# Side-chain swaps in a nanobody designed against a PqqD family protein

The target is a PqqD family protein from Myxococcia.

Target sequence: MSSLKQNSSVHFRNFDEHLILLDPNNALLHQLNEVGARIWELCDGQHTANEIANTLAQEYDVSVEQAREDLEQFTTQLKAKNLVTVGSSATT

Starting nanobody (VHH), numbered sequentially along the chain: QVQLVESGGGLVQPGGRLRLSCAASGFTISRHDMQWYRQSPGTERELVAAIDGRTGRTDYGDSVKGRFTISRDNAKTTVYLEMNSLKPEDTATYYCSADVDGFIYWGRGTQVTVSS

Modelled complex:
């Protein structure tokens, strides 16, 4: 089971109602909306994509299918931007 | 890839009007929230207008209510800001933004200068 974990080199701070990610290697800033920030929190290396999708479906009152699609789109961007790493285990 | 490109800015006299365009690519504008912001030198960026992607409801900053109108054309993948009764205090760089897949994206901005 693969899981996503925040890249340890990425710093983040809450700013007003948005989360801002800073990659110190290239000084890029990425601004996340509320759902993106929630997904970022869940990228702790302990959740599979399916578990995250189920959580989002419950919290935002959407179908699991819609949550999985939204999650896949977002996590594809996180991987492309080197903001997360992919692990092979959801357990510590 | 999400891209936002603003155009239509320029120099205009007080009381004049302009229409800004934000050409969007890489996402479906009818499903995502879009906004216009502006920033003058020495100030924080402020919300000017917003359009809700799902409902089409609009909202405006207090200083522009009744004078500015946000709209969209899904066929052209473009969001507009109609600016009427322009004042010198409307002088700013105007930015288009979009909330797409958990990220907030920004255009490069277009300058609006209101001066006689």
């Amino acid at each position: 089971m693969s899981s996503l974990k925040q890249n340890s080199s990425v710093h983040f701070r809450n700013f007003d109602e948005h989360l801002i990610l800073l990659d110190p290697n290239n000084a890029l800033l990425h601004q996340l909306n509320e759902v993106g920030a929630r997904i970022w929190e869940l990228c702790d290396g302990q959740h599979t994509a399916n578990e995250i999708a189920n959580t989002l479906a419950q919290e935002y009152d959407v179908s699991v299918e819609q949550a999985r699609e939204d999650l896949e789109q977002f996590t594809t961007q996180l991987k492309a931007k080197n903001l997360v790493t992919v692990g092979s285990s959801a357990t510590t | 890839q999400v891209q936002l490109v603003e155009s239509g800015g320029g120099l205009v006299q007080p009381g004049g009007r302009l229409r800004l365009s934000c050409a969007a690519s890489g996402f479906t504008i009818s499903r995502h929230d879009m906004q216009w912001y502006r920033q003058s030198p020495g100030t924080e960026r402020e919300l000017v207008a917003a359009i809700d992607g799902r409902t089409g409801r609009t909202d405006y900053g207090d200083s522009v209510k009744g004078r500015f109108t946000i709209s969209r054309d899904n066929a052209k993948t473009t969001v507009y800001l109609e600016m009427n009764s322009l004042k010198p205090e409307d002088t700013a760089t105007y930015y288009c933004s979009a909330d797409v897949d958990g990220f907030i994206y920004w255009g490069r901005g277009t300058q609006v200068t209101v001066s006689s």

All structures and outcomes here are computed rather than measured, with each swap's effect inferred from the predicted interface.

## CDR3 and the surface around target N33

The swap G102->Y, in CDR3, is predicted to strengthen binding. The starting nanobody has no reliable placement on the target, whereas Y102 forms a main-chain hydrogen bond with target loop residue N33 and rests against it and the helical residues V35, G36, I39, D70 and F74. The ring probably anchors CDR3 on this largely apolar patch. This mutant becomes the parent.

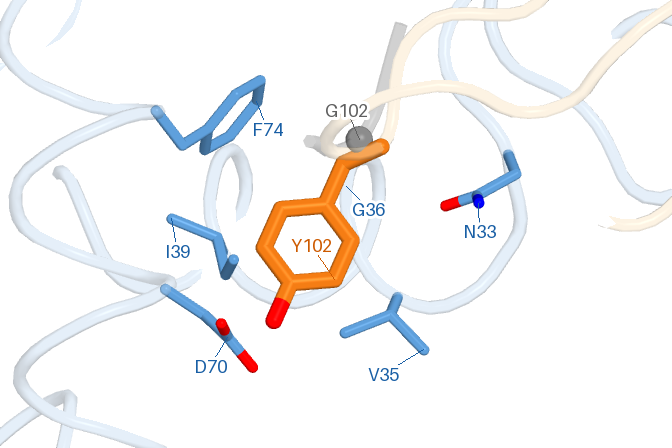
G102->Y, with the old residue in gray, the new side chain in orange and target N33, V35, I39, D70 and F74 in blue. These views use one predicted model apiece and draw its polar contacts as dashes; the discussion ignores those that don't recur across predictions.

With I104->W, predicted affinity falls sharply. The parent's I104 touches target H18, Q31, L32 and N33 and pairs its backbone with that of strand residue Q31. The mutant cannot be placed with confidence, suggesting that an indole is too bulky here.

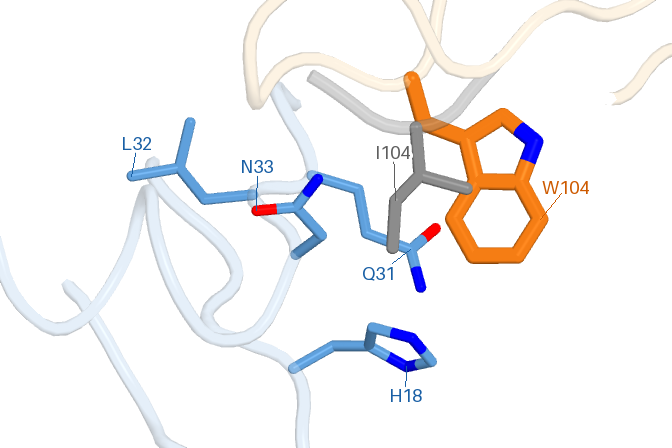
I104->W beside target H18, Q31, L32 and N33.

Y102->I leaves predicted binding about unchanged. Isoleucine keeps the backbone bond to target N33 and the contacts with G36 and F74, trading the remaining packing for L32 and L78. Binder D101 gains hydrogen bonds to target N33 and Q77 and a contact with F74, which binder F103 loses. These shifts may cancel out, and the parent retains tyrosine.

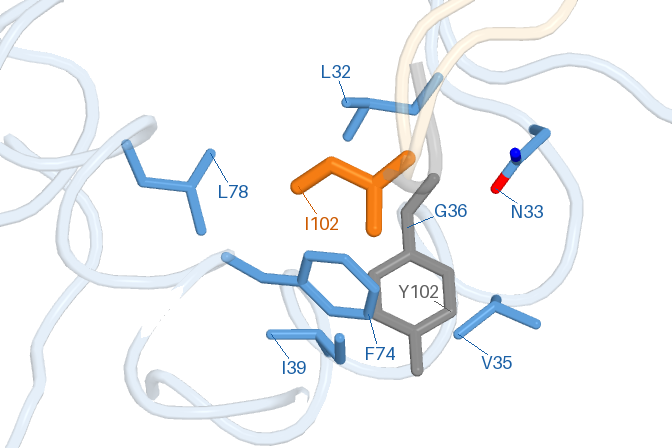
Y102->I with target L32, N33, G36, F74 and L78.

Y102->V is predicted to weaken binding. The tyrosine's contacts with the target helices give way to an uncertain docking. Valine is only one carbon smaller than the tolerated isoleucine, so the patch may require reach as well as hydrophobicity.

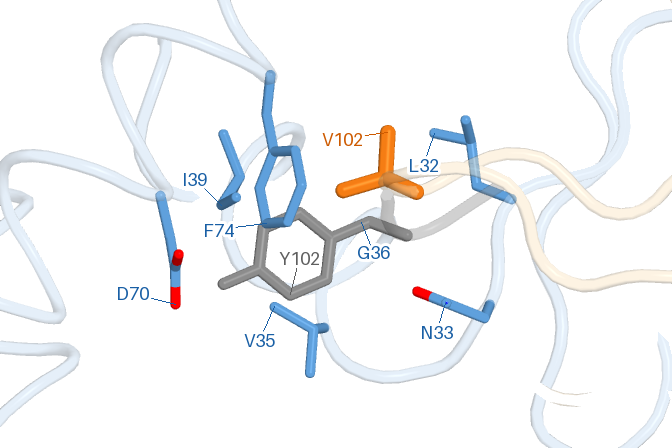
Y102->V near target N33, V35, I39, D70 and F74.

For F103->D, the predicted effect is strongly negative. Binder F103 lies between target strand residues H30 and L32 and helical residues F74, Q77 and K81, while the mutant finds no dependable position. A short, charged side chain probably cannot replace the ring against leucine and phenylalanine, even with a lysine nearby.

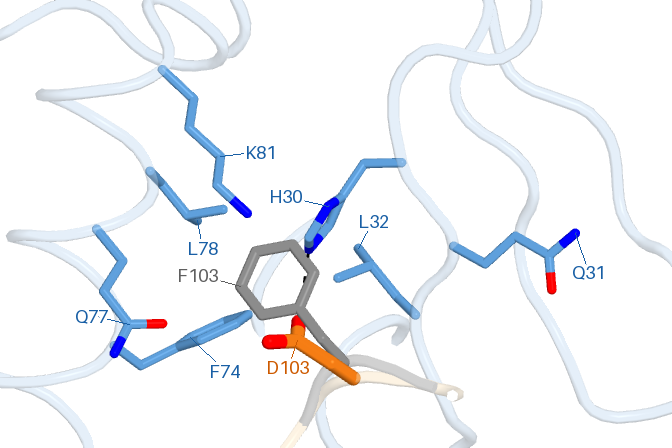
F103->D among target H30, L32, F74, Q77 and K81.

The modelled interaction gets much weaker with I104->T. Isoleucine's fit against target H18 and Q31 to N33 is replaced by no clear arrangement. Threonine is also beta-branched but carries a hydroxyl, which points to polarity as a possible cause.

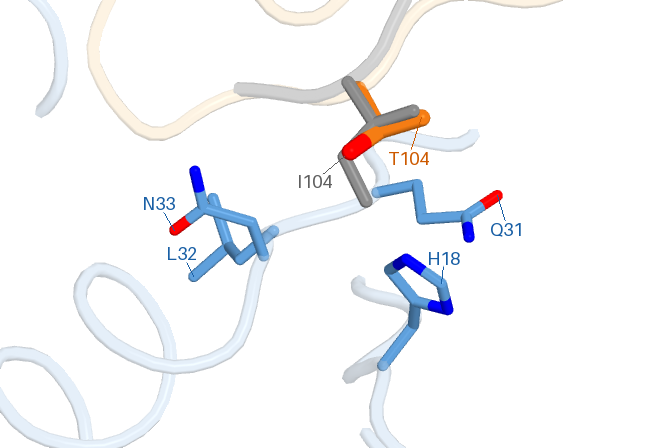
I104->T beside target H18, Q31, L32 and N33.

D99->N/F103->S is predicted to impair binding severely. In the parent, D99 only grazes target N33, whereas F103 spans the site lined by target L32 and F74. The mutant's placement is unresolved. Loss of the ring is a plausible cause, although neither swap is tested alone.

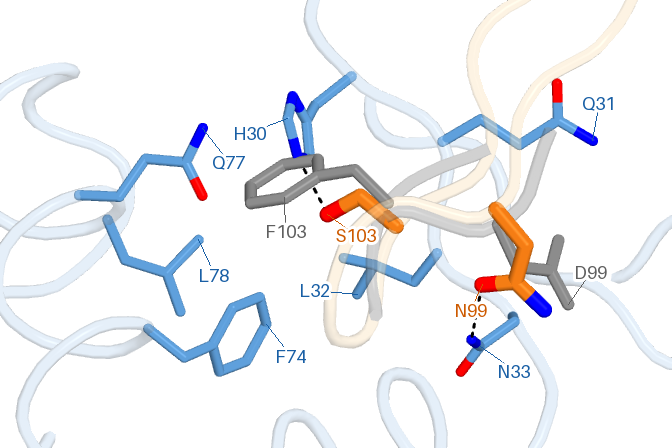
D99->N/F103->S with target H30, L32, N33, F74 and Q77.

Predicted affinity drops steeply for Y102->V/Y105->P. The parent's Y102 covers the helical patch and its Y105 just brushes target Q77, but no convincing complex emerges for the mutant. Valine alone is already unfavorable, and proline may add to the cost by constraining the CDR3 backbone.

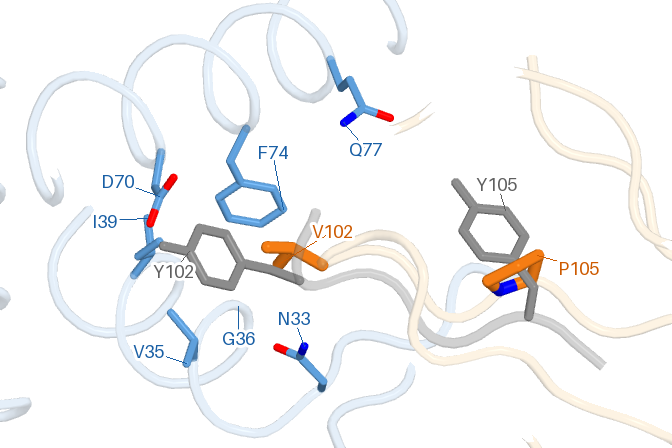
Y102->V/Y105->P with target N33, V35, D70, F74 and Q77.

Y102->M/I104->N has a large negative predicted effect. It alters both residues that pair with the target backbone, at N33 and Q31, and leaves the binding mode uncertain. Asparagine may share threonine's drawback at binder position 104, but its effect cannot be separated from methionine's.

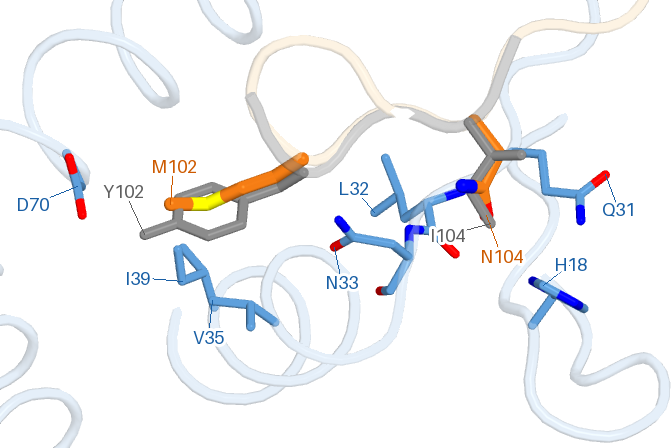
Y102->M/I104->N with target H18, Q31, N33, V35 and D70.

I104->V is predicted to improve binding. Valine preserves the backbone bond to target Q31 and the packing against Q31 and N33, while giving up H18 and L32. Binder D101 also gains a hydrogen bond to target Q77. Since valine and threonine are nearly the same shape, their opposite outcomes suggest a preference for a compact, apolar side chain. V104 joins Y102 in the parent.

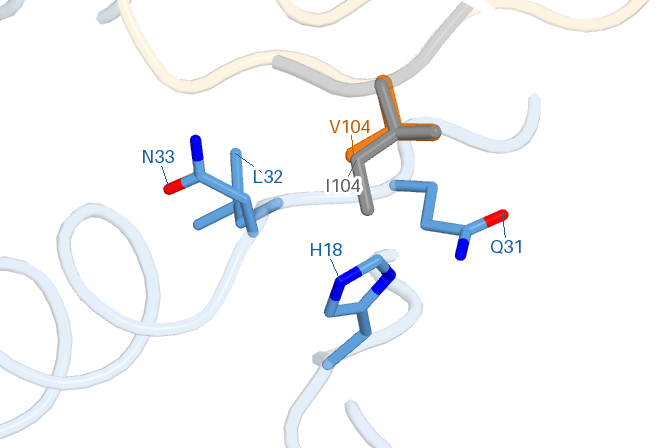
I104->V beside target H18, Q31, L32 and N33.

## The target's helical face

With D101->I, predicted affinity rises. The aspartate's hydrogen bond to target Q77 is exchanged for packing against D70, Q73 and F74, although binder Y102 loses its packing with target N33 and a hydrogen bond to D70. Added apolar contact and removal of a negative charge near target D70 may both help. I101 is carried forward.

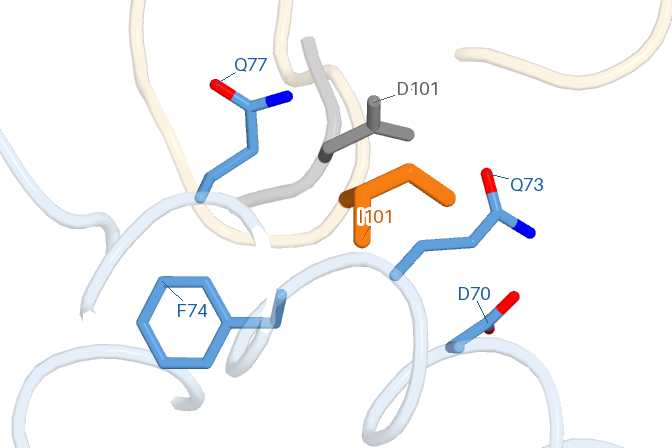
D101->I facing target D70, Q73, F74 and Q77.

The reversion Y102->G makes the modelled interaction far weaker. Glycine still bonds to the backbone of target N33, but the contacts with V35, G36, I39, D70 and F74 disappear. The backbone bond therefore seems insufficient without a side chain on the helices.

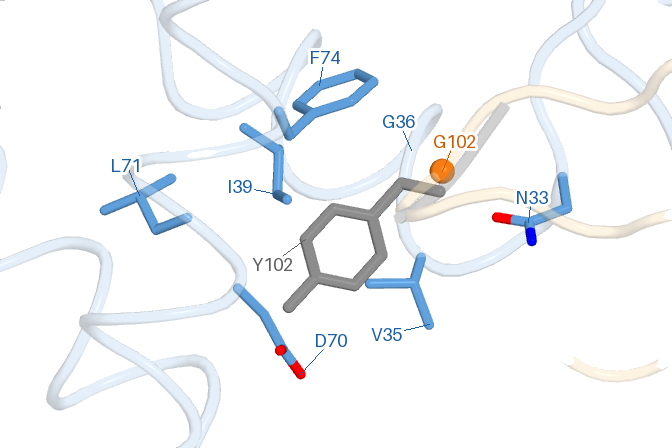
Y102->G with target N33, V35, I39, D70, L71 and F74.

The predicted effect of D52->R/F103->W is positive. Binder position 52, in CDR2, makes no consistent target contact before or after. W103 keeps phenylalanine's contacts with target H30, L32, F74, Q77 and K81, extends to L78 and L83, and hydrogen-bonds to Q77. Meanwhile binder I101 gains a backbone hydrogen bond to target N33 and loses touch with F74. The larger ring is the likelier contributor, but no mutant isolates it. Both swaps enter the parent.

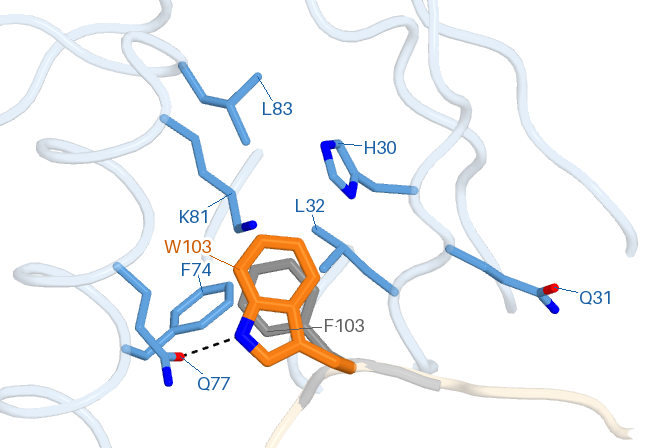
F103->W among target H30, L32, F74, Q77, K81 and L83.

## The target's strand edge, N33 loop and adjoining helices

Y102->R/V104->L is predicted to weaken binding greatly. The parent's Y102 lies on the helical patch, now including target L71, and its V104 meets target H18, Q31 and N33. The mutant has no trustworthy docking. Either a charge on the apolar patch or leucine's different shape against the strand could be responsible.

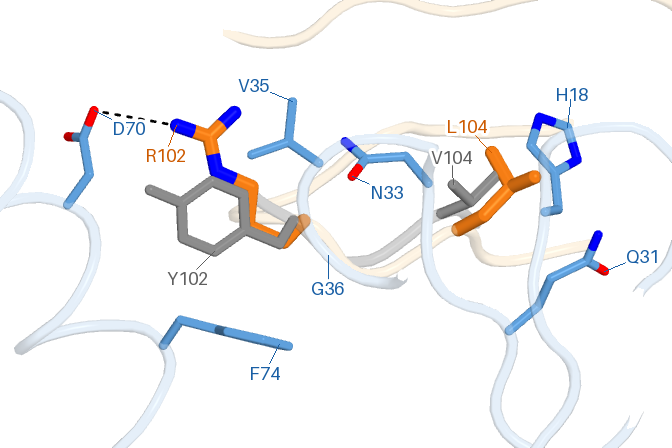
Y102->R/V104->L with target H18, Q31, N33, V35, D70 and F74.

When Y102->G is repeated in the current parent, predicted affinity falls heavily. Only the backbone bond to target N33 survives at this position, and binder D99 and I101 lose their own hydrogen bonds to that residue. The tyrosine may thus also hold its neighbors in place, a role for which W103 does not appear to compensate.

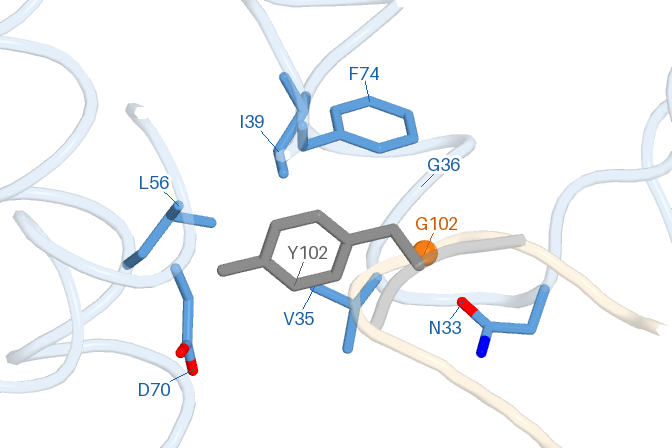
Y102->G with target N33, V35, I39, L56, D70 and F74.

D99->A is predicted to impair binding substantially. In this parent D99 hydrogen-bonds to target N33, which alanine scarcely reaches, and the mutant also loses the contact between binder V104 and target H18. The effect is large for so few lost contacts, so the aspartate may additionally help to shape CDR3.

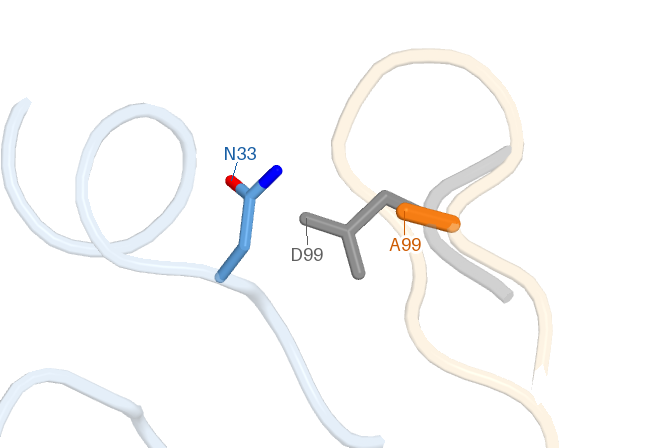
D99->A beside target N33.

## The whole interface

The best design carries D52->R/D101->I/G102->Y/F103->W/I104->V. It is predicted to bind far more strongly than the starting nanobody, with moderate confidence in the modelled interface.

Final sequence: QVQLVESGGGLVQPGGRLRLSCAASGFTISRHDMQWYRQSPGTERELVAAIRGRTGRTDYGDSVKGRFTISRDNAKTTVYLEMNSLKPEDTATYYCSADVIYWVYWGRGTQVTVSS

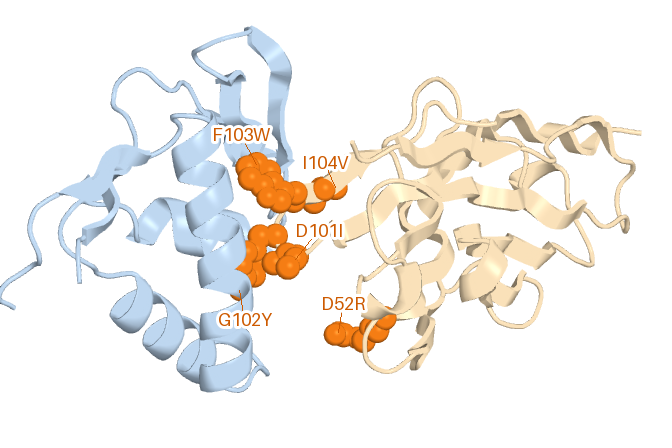
The final complex, with the target in pale blue, the binder in pale orange and side chains that differ from the start as orange spheres.

The predictions favor a CDR3 that pairs its backbone with target Q31 and N33 while laying hydrophobic side chains on the adjoining helices. Binder position 102 calls for a sizeable, largely apolar residue near target G36 and F74, with tyrosine and isoleucine performing alike where compared. Position 103 suits an aromatic ring between strand and helix, tryptophan being favored in a mutant that also carries R52. Position 104 prefers compact, apolar valine, and position 101 prefers isoleucine to aspartate. Hydrogen bonds from binder D99 to target N33 and from framework W106 to target Q31 complete the interface.

The predictions argue against glycine or valine at 102, aspartate at 103, bulky tryptophan or polar threonine at 104, and alanine at 99. The other swaps found in unfavorable mutants occur only in pairs, so their individual effects remain open.